# Substitutions in an antibody Fv against a deaminase

Target, a deaminase or one domain of it: MAARSKSVFTNEAPRPIGPYSQAIVCGDFVFCSGQIGLDPIAGVIVGKTAGEQAERALLNLRAVLNTAGSELSHVVKVTLYLKSMKDFDEVNQVYARHFSDGKPARSTVEVSELPKNALVEIDAIAEVR

Starting Fv, numbered sequentially along each chain: VH: EVQLQQSGAELVRPGALVKLSCKASGFIFTSSNIHWVKQRPEQGLELIGWIDLWEGVAIYDPKFQDKASITADTSSNTAYLQLSSLTSEDTAVYYCARLADDMEIYWGQGTTLTVSS VL: DIKMTQSPSSMSASLGESVTITCKASRDVKNYLSWYQQKPWKSPKTLIYYKNRLADGVPSRFSGSGSGQDYSLTISSLESDDTATYYCLQYYLQIWTFGSGTKLELK

Computed backbone of the complex, before any changes:
């Protein structure tokens, strides 16, 4: 019973409406829930394009990571979930701006549907500083 | 264009149950939340609660917790407000509303409920 | 829970005047505040959202200002069509709280 996990919460990222945490800190790692382009306060998707939604999703992810004692530069794994692979270049352009210092391992997949009909979802695993 | 169409006026007796509807069009239903708002004459506007249409989870203002039930049918793009144990205090206009991605709130036309013995 | 205090509850003003309606929140609502106009037998109409953004089709003589806990709606160059009840709404953290309303009558 030595390994206890701790949930992460911040108002600077969307409030969980369902049975999940924004992230879990376990040992030296932060396991983030996937983020979509929700405005963290109003709870609505912002942006009409996948790039705009990716920007908001990455800002949400950054807020969660910062609260967990981490940051985007400490991310070691990312998964990109795209509604359409046609949006990859647009999302990747936004992604590159946020991961300019470190380049985490990454998976990219196309999915049939995302929560709230989002165009992109991004999750991450990071090291606690 | 108006994108929330509410059901027609209701005249009901005390103690009854009523189910009001709000049909959405012109946006992706499950990408939004639908809020329900009560307005009595001279009493202003009160939030009843809202439903997250993706999760299917309704959240209520505490004073409506035992009065209201908010549901939705995603196949018909319709949200519902059910009110139980009706009294004269429930006589009001009821609105559905949607907070859109531009941060603007779009209102349904309202449904008048009259509770009369 | 966030409480809203709207003032005044009613007012009369003359054509061409400028009026200001205020709302005070019980905590910082981070500019998540909007203003609505409601005429008898009609649903609320958005005037201002996110503190100072003008809704489409709303004349620029309507303006919003404020920050933190204190917000104002100013209506300049009043016209007879401005007779209505005005409400503020805070929607910080998805918890909606309305002001009690301000009835504006033109003389």
């Amino acid at each position: 019973m030595a390994a206890r996990s701790k949930s992460v919460f911040t108002n600077e990222a969307p409030r969980p409406i369902g049975p999940y945490s924004q992230a879990i800190v376990c040992g030296d790692f932060v396991f983030c829930s996937g983020q979509i382009g929700l405005d963290p306060i109003a709870g609505v998707i912002v942006g009409k394009t996948a790039g705009e939604q990716a920007e908001r999703a990455l800002l949400n992810l950054r807020a969660v990571l910062n609260t967990a004692g981490s940051e985007l530069s400490h991310v070691v794994k990312v998964t990109l979930y795209l509604k359409s692979m046609k949006d990859f270049d647009e999302v990747n352009q936004v992604y590159a701006r946020h991961f300019s210092d470190g380049k985490p391992a990454r998976s990219t997949v196309e999915v049939s549907e995302l929560p709230k009909n989002a165009l992109v979802e991004i999750d991450a695993i990071a090291e606690v500083r | 264009e108006v994108q929330l169409q509410q059901s027609g006026a209701e005249l009901v007796r005390p103690g009854a149950l009523v189910k009001l509807s709000c049909k959405a069009s012109g946006f992706i239903f499950t990408s939004s939340n639908i809020h329900w708002v009560k307005q009595r004459p001279e009493q202003g506007l009160e939030l009843i609660g809202w439903i997250d249409l993706w999760e299917g989870v309704a959240i209520y203002d505490p004073k409506f917790q035992d009065k209201a039930s908010i549901t939705a049918d995603t196949s018909s793009n319709t949200a519902y407000l059910q009110l139980s144990s009706l009294t004269s205090e429930d006589t009001a206009v009821y609105y559905c509303a949607r907070l859109a991605d531009d941060m603007e709130i779009y209102w349904g036309q309202g449904t008048t409920l009259t509770v009369s013995s | 829970d966030i409480k809203m205090t709207q003032s005044p509850s009613s007012m009369s003003a003359s054509l061409g005047e400028s009026v200001t309606i205020t709302c005070k929140a019980s905590r910082d609502v981070k500019n998540y505040l909007s203003w609505y106009q409601q005429k008898p037998w009609k649903s609320p109409k958005t005037l201002i959202y996110y503190k100072n953004r003008l809704a489409d089709g709303v004349p620029s003589r309507f303006s919003g200002s404020g920050s933190g806990q204190d917000y104002s709606l100013t209506i300049s160059s009043l016209e007879s069509d401005d007779t209505a009840t005005y409400y503020c709404l805070q929607y910080y953290l998805q918890i909606w709280t309305f002001g009690s309303g301000t009835k504006l009558e033109l003389k």

All structures and outcomes here came from computational prediction, and none from an assay.

## 1. VH D52R and VL Y92F

With VH D52R and VL Y92F, predicted binding weakened sharply. In the parent, VH Asp52 in CDR-H2 formed a salt bridge with target Lys116 and lay against Ile17, while VL Tyr92 in CDR-L3 touched target Ile41. The variant could not be placed reliably on the target. Putting a positive charge beside the lysine was a plausible cause, though it was not tested alone.

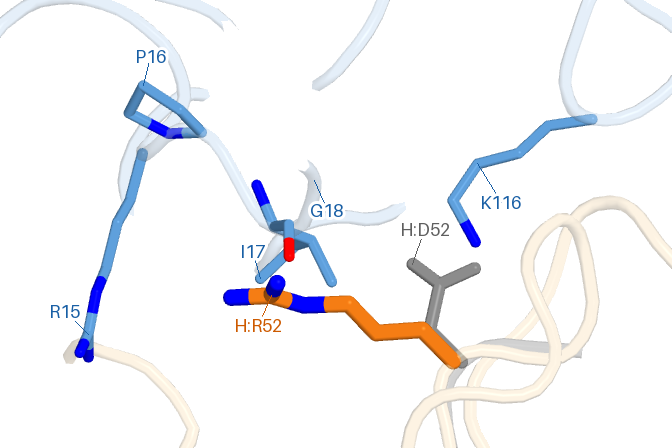
VH D52R, overlaid on the parent's pose near target Ile17 and Lys116, with the old side chain gray, the new one orange and target residues blue. The close-ups each come from a single predicted structure, whose polar contacts are dashed; the text goes by what most predictions agree on, which may be fewer bonds.

## 2. VH G56L and VH M103F

The VH G56L/M103F variant was expected to bind more tightly than the parent. In CDR-H3, VH Met103 had rested on target Asp39 and Ala42; phenylalanine kept both and also reached Val44 and Val46. A broad ring suited these small hydrophobic side chains. VH position 56 made no consistent contact as either residue, but an indirect contribution remained possible. This variant became the parent.

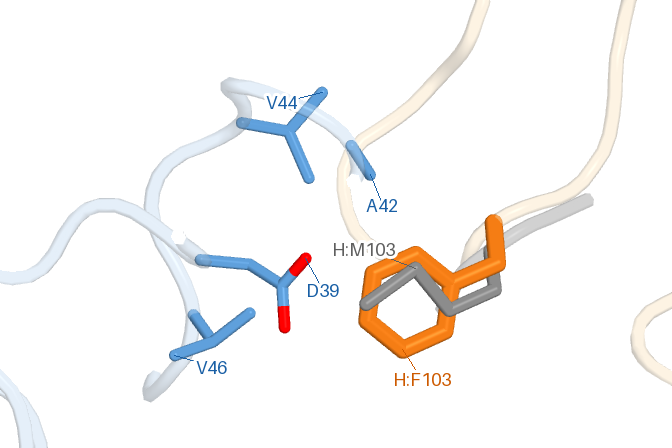
VH M103F with target Asp39, Ala42, Val44 and Val46.

## 3. VH F103V and VL Y92K

Following VH F103V and VL Y92K, modelled binding was far weaker. The short VH Val103 only grazed target Ala42 and Val44. VL Lys92 still met target Ile41, but offered a flexible, charged chain in place of a ring. Elsewhere, VH Ile59 gained contact with target Ile17, and VL Gln94 traded packing on target Ala42 for a hydrogen bond to its backbone. Either substitution could have caused the loss, and both were dropped.

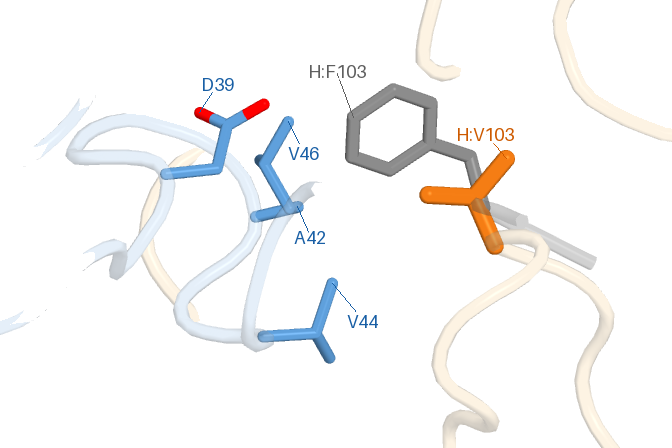
VH F103V with target Asp39, Ala42, Val44 and Val46.

## 4. VH W54F and VH F103H

The VH W54F/F103H variant was predicted to bind much less tightly than the parent. VH Trp54 had spanned target Glu113, Leu114, Pro115 and Lys116, a stretch that a smaller ring might cover poorly. Histidine at VH 103 would bring polarity to the target's valines. No dependable binding mode emerged, so neither idea could be checked, and the parent stayed.

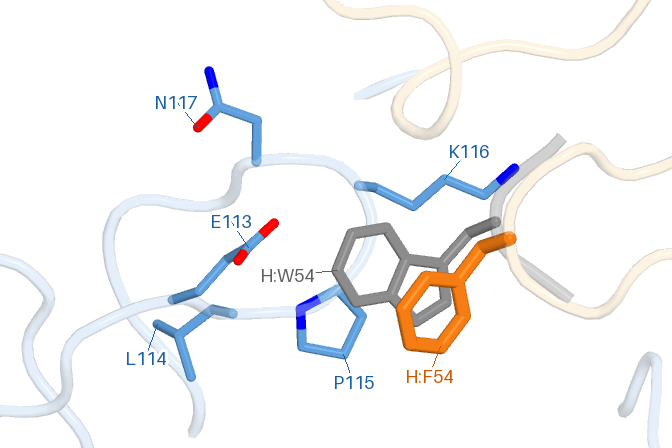
VH W54F with target residues Glu113 through Asn117.

## 5. VH F103I and VL L93I

Together, VH F103I and VL L93I were predicted to be roughly neutral. VH Ile103 kept target Asp39 and Ala42 but missed both valines, and VL position 93 lost its packing and backbone hydrogen bond with target Ile41. VH Thr30 and VL Gln94 also lost contacts. New hydrogen bonds from VH Asp102 to the target backbone at Ile45 and Gly47, and packing of VL Tyr32 on target Asp39, may have compensated. The parent was retained.

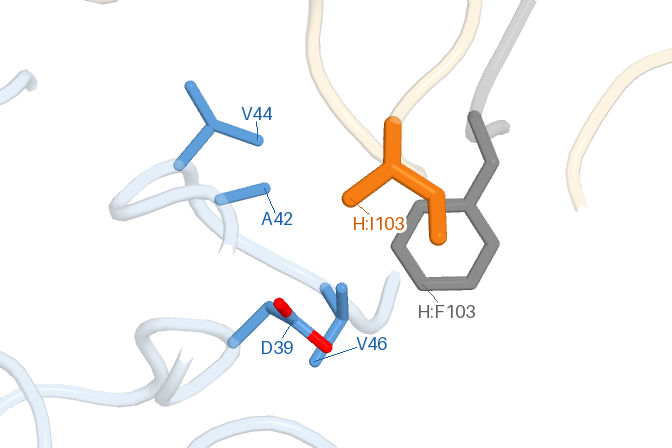
VH F103I with target Asp39, Ala42, Val44 and Val46.

## 6. VH S32T and VH F103L

The VH S32T/F103L variant's computed affinity was essentially maintained. VH Thr32 in CDR-H1 brushed target Lys116, as serine had. VH Leu103 only skimmed target Ala42 and Val44, so the contacts did not explain the tolerance. Valine had made similarly faint contacts in variant 3, hinting that VL Y92K contributed to that loss. Neither substitution was kept.

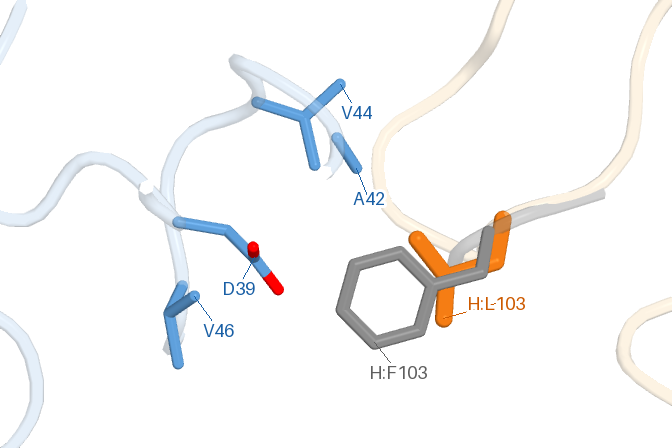
VH F103L with target Asp39, Ala42, Val44 and Val46.

## 7. VH S31G and VH F103M

With VH S31G and VH F103M, predicted binding weakened. VH Ser31 had packed against target Lys116, whereas glycine scarcely reached Lys116 or Asn117, and neighboring VH Thr30 lost its hydrogen bond to target Asn117. The restored VH Met103 touched target Asp39, Ala42 and Val44 but missed Val46. Glycine may have loosened CDR-H1, although the return to methionine could also have mattered. The parent stood.

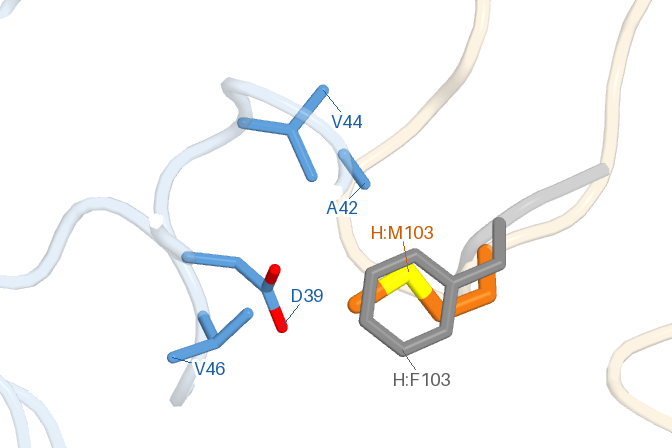
VH F103M with target Asp39, Ala42, Val44 and Val46.

## 8. VH V57I and VL K30R

The VH V57I/VL K30R variant was expected to bind more tightly than the parent. VL Lys30 in CDR-L1 had no lasting partner, but arginine, with its longer reach and broad charged group, formed a salt bridge with target Glu12. VH Ile57 stayed on target Ile17, offering one more carbon than valine to that hydrophobic side chain. Either could have helped, and both were carried forward.

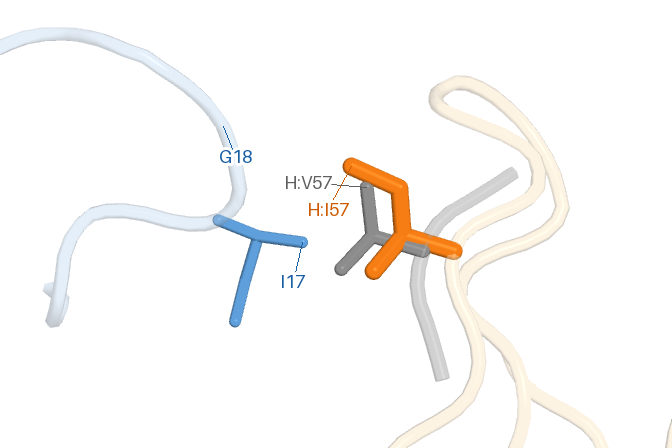
VH V57I with target Ile17 and Gly18.

## 9. VH S32N

Following VH S32N, modelled binding tightened. VH Asn32 itself made only marginal contact with target Lys116, like serine before it. The difference appeared next door, where VH Ser31 exchanged packing on target Lys116 for hydrogen bonds to the Lys116 backbone and to Asn117. Asparagine therefore seemed to act indirectly, perhaps by adjusting the shape of CDR-H1. This variant became the parent.

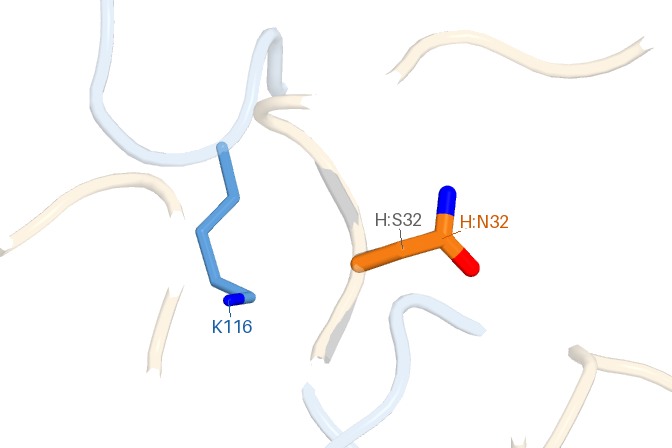
VH S32N with target Lys116.

## 10. VH D101S and VL Q94F

The VH D101S/VL Q94F variant was predicted to bind less tightly than the parent. Serine removed the salt bridge between VH Asp101 and target Lys48, leaving faint contacts with Val44, Ile45 and Val46. VL Phe94 gave up glutamine's contact with target Ala42 and lay against Arg15 and Gly43 instead. The pairing left the cause unresolved, and the parent was retained.

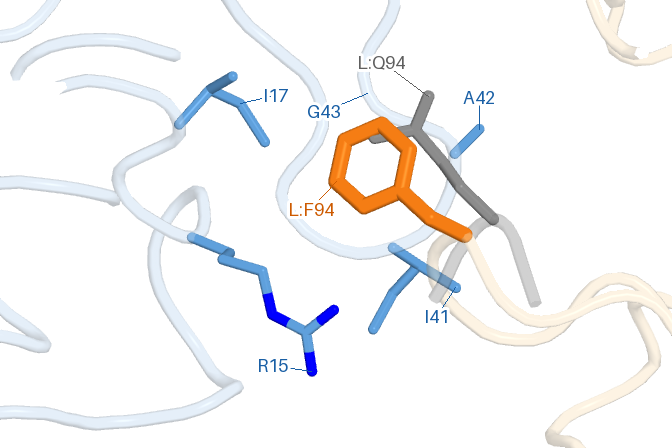
VL Q94F with target Arg15, Ile17, Ala42 and Gly43.

## 11. VH L99I with VL Y91F, L93D and Q94F

VH L99I with VL Y91F, L93D and Q94F was predicted to benefit binding. VH Ile99 added target Val44 to leucine's contact with Ala42. VL Phe91 lightly touched target Ile41 and Ala42, where tyrosine had made no regular contact. VL Asp93 gave up leucine's packing on target Ile41 and just reached Arg15, while VL Tyr32 gained packing on target Asp39.

VL Phe94 now lay on target Arg15 and Ile17, a good chemical match, since a ring can pack against both arginine and an aliphatic side chain. It had missed Ile17 in variant 10, suggesting that its placement depended on the other substitutions. None could be credited alone, and all four entered the parent.

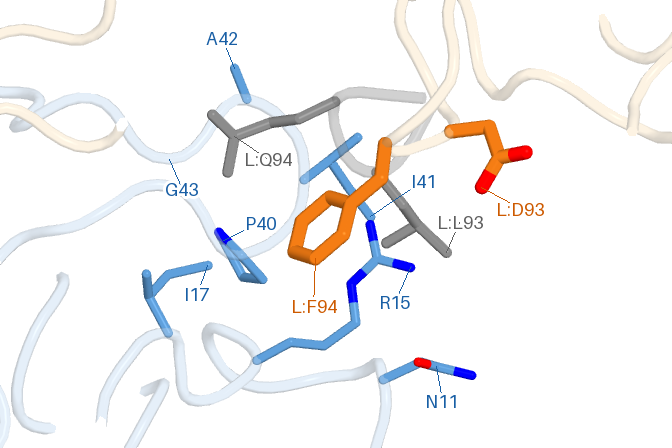
VL Q94F and L93D with target Arg15, Ile17, Ile41 and Ala42.

## 12. VH W54I and D101Q with VL Y32W and F94E

With VH W54I and D101Q plus VL Y32W and F94E, computed affinity decreased greatly. VH Ile54 kept only target Lys116 from the stretch tryptophan had covered. VH Gln101 replaced the salt bridge to target Lys48 with a hydrogen bond to the Ile45 backbone. VL Trp32 added packing on target Ala42 but lost tyrosine's hydrogen bond to Asp39. VL Glu94 formed a salt bridge with target Arg15 but left Ile17.

These gains, and new contacts from VH Ile28 and Glu55, evidently did not offset the losses. Reduced aromatic coverage was one possible explanation. All four were discarded.

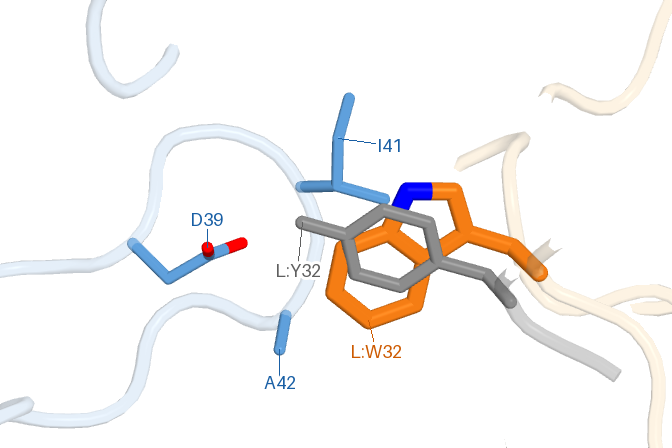
VL Y32W with target Asp39, Ile41 and Ala42.

## 13. VH I28V and VL Y92F

With VH I28V and VL Y92F, predicted binding held about steady. VH position 28 remained at the fringe of target Asn117. VL Phe92 preserved the packing on target Ile41, and its backbone hydrogen-bonded to Arg15. The tyrosine hydroxyl thus appeared dispensable, which pointed to VH D52R as the likelier problem in variant 1. The parent was unchanged.

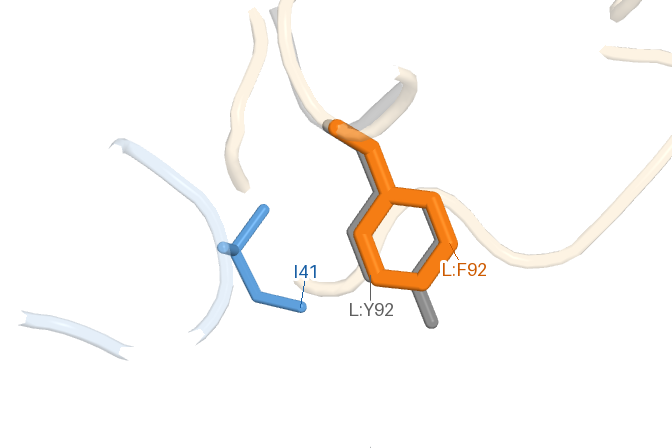
VL Y92F with target Ile41.

## 14. VH D101S

The VH D101S variant was expected to bind about as well as the parent. Serine again lost the salt bridge to target Lys48 and only brushed Val44, Ile45 and Val46. The bridge apparently added little here, perhaps because its attraction barely repaid the cost of displacing water. Its loss alone was therefore a doubtful explanation for variant 10, although that parent differed. VH Asp101 was retained.

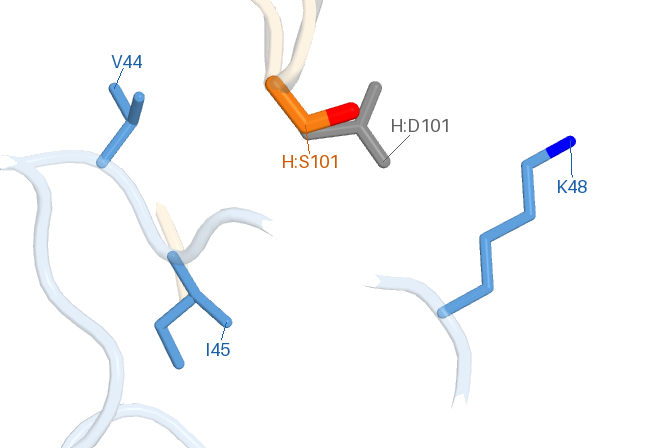
VH D101S with target Val44, Ile45 and Lys48.

## Final design and target preferences

Variant 11 was the best overall, with a confidently modelled interface and far better predicted binding than the start. It carried VH S32N, G56L, V57I, L99I and M103F, and VL K30R, Y91F, L93D and Q94F.

Final Fv: VH: EVQLQQSGAELVRPGALVKLSCKASGFIFTSNNIHWVKQRPEQGLELIGWIDLWELIAIYDPKFQDKASITADTSSNTAYLQLSSLTSEDTAVYYCARIADDFEIYWGQGTTLTVSS VL: DIKMTQSPSSMSASLGESVTITCKASRDVRNYLSWYQQKPWKSPKTLIYYKNRLADGVPSRFSGSGSGQDYSLTISSLESDDTATYYCLQFYDFIWTFGSGTKLELK

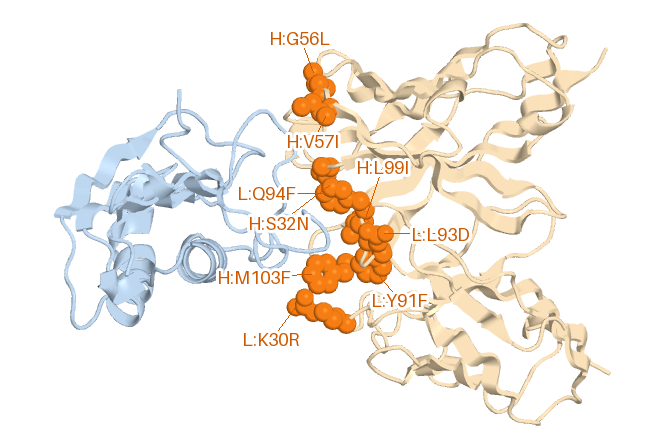
The final complex, with the target pale blue, the binder pale orange and side chains that differ from the start as orange spheres.

Around target Lys116, the predictions favored an acid at VH 52, the large ring of VH Trp54, and hydrogen bonds from VH Thr30, Ser31 and Asn33 to Lys116 and Asn117. VH Asn32, which seemed to support that network, was the only gain tested alone.

Target Ile17 was best matched by hydrophobic side chains: VH Trp50, VH Ile57 and VL Phe94, which also covered Arg15. Target Ala42, Val44 and Val46 suited VH Ile99 and Phe103, though isoleucine and leucine were tolerated at 103. Target Ile41 accepted either tyrosine or phenylalanine at VL 92. The favored polar pairings were VL Tyr32 with target Asp39 and VL Arg30 with target Glu12, while the salt bridge to target Lys48 appeared optional.

The predictions argued against a positive charge at VH 52 or VL 92, smaller residues at VH 54, glycine at VH 31, and valine or histidine at VH 103. Each appeared only alongside other substitutions, so these cautions remained inferences.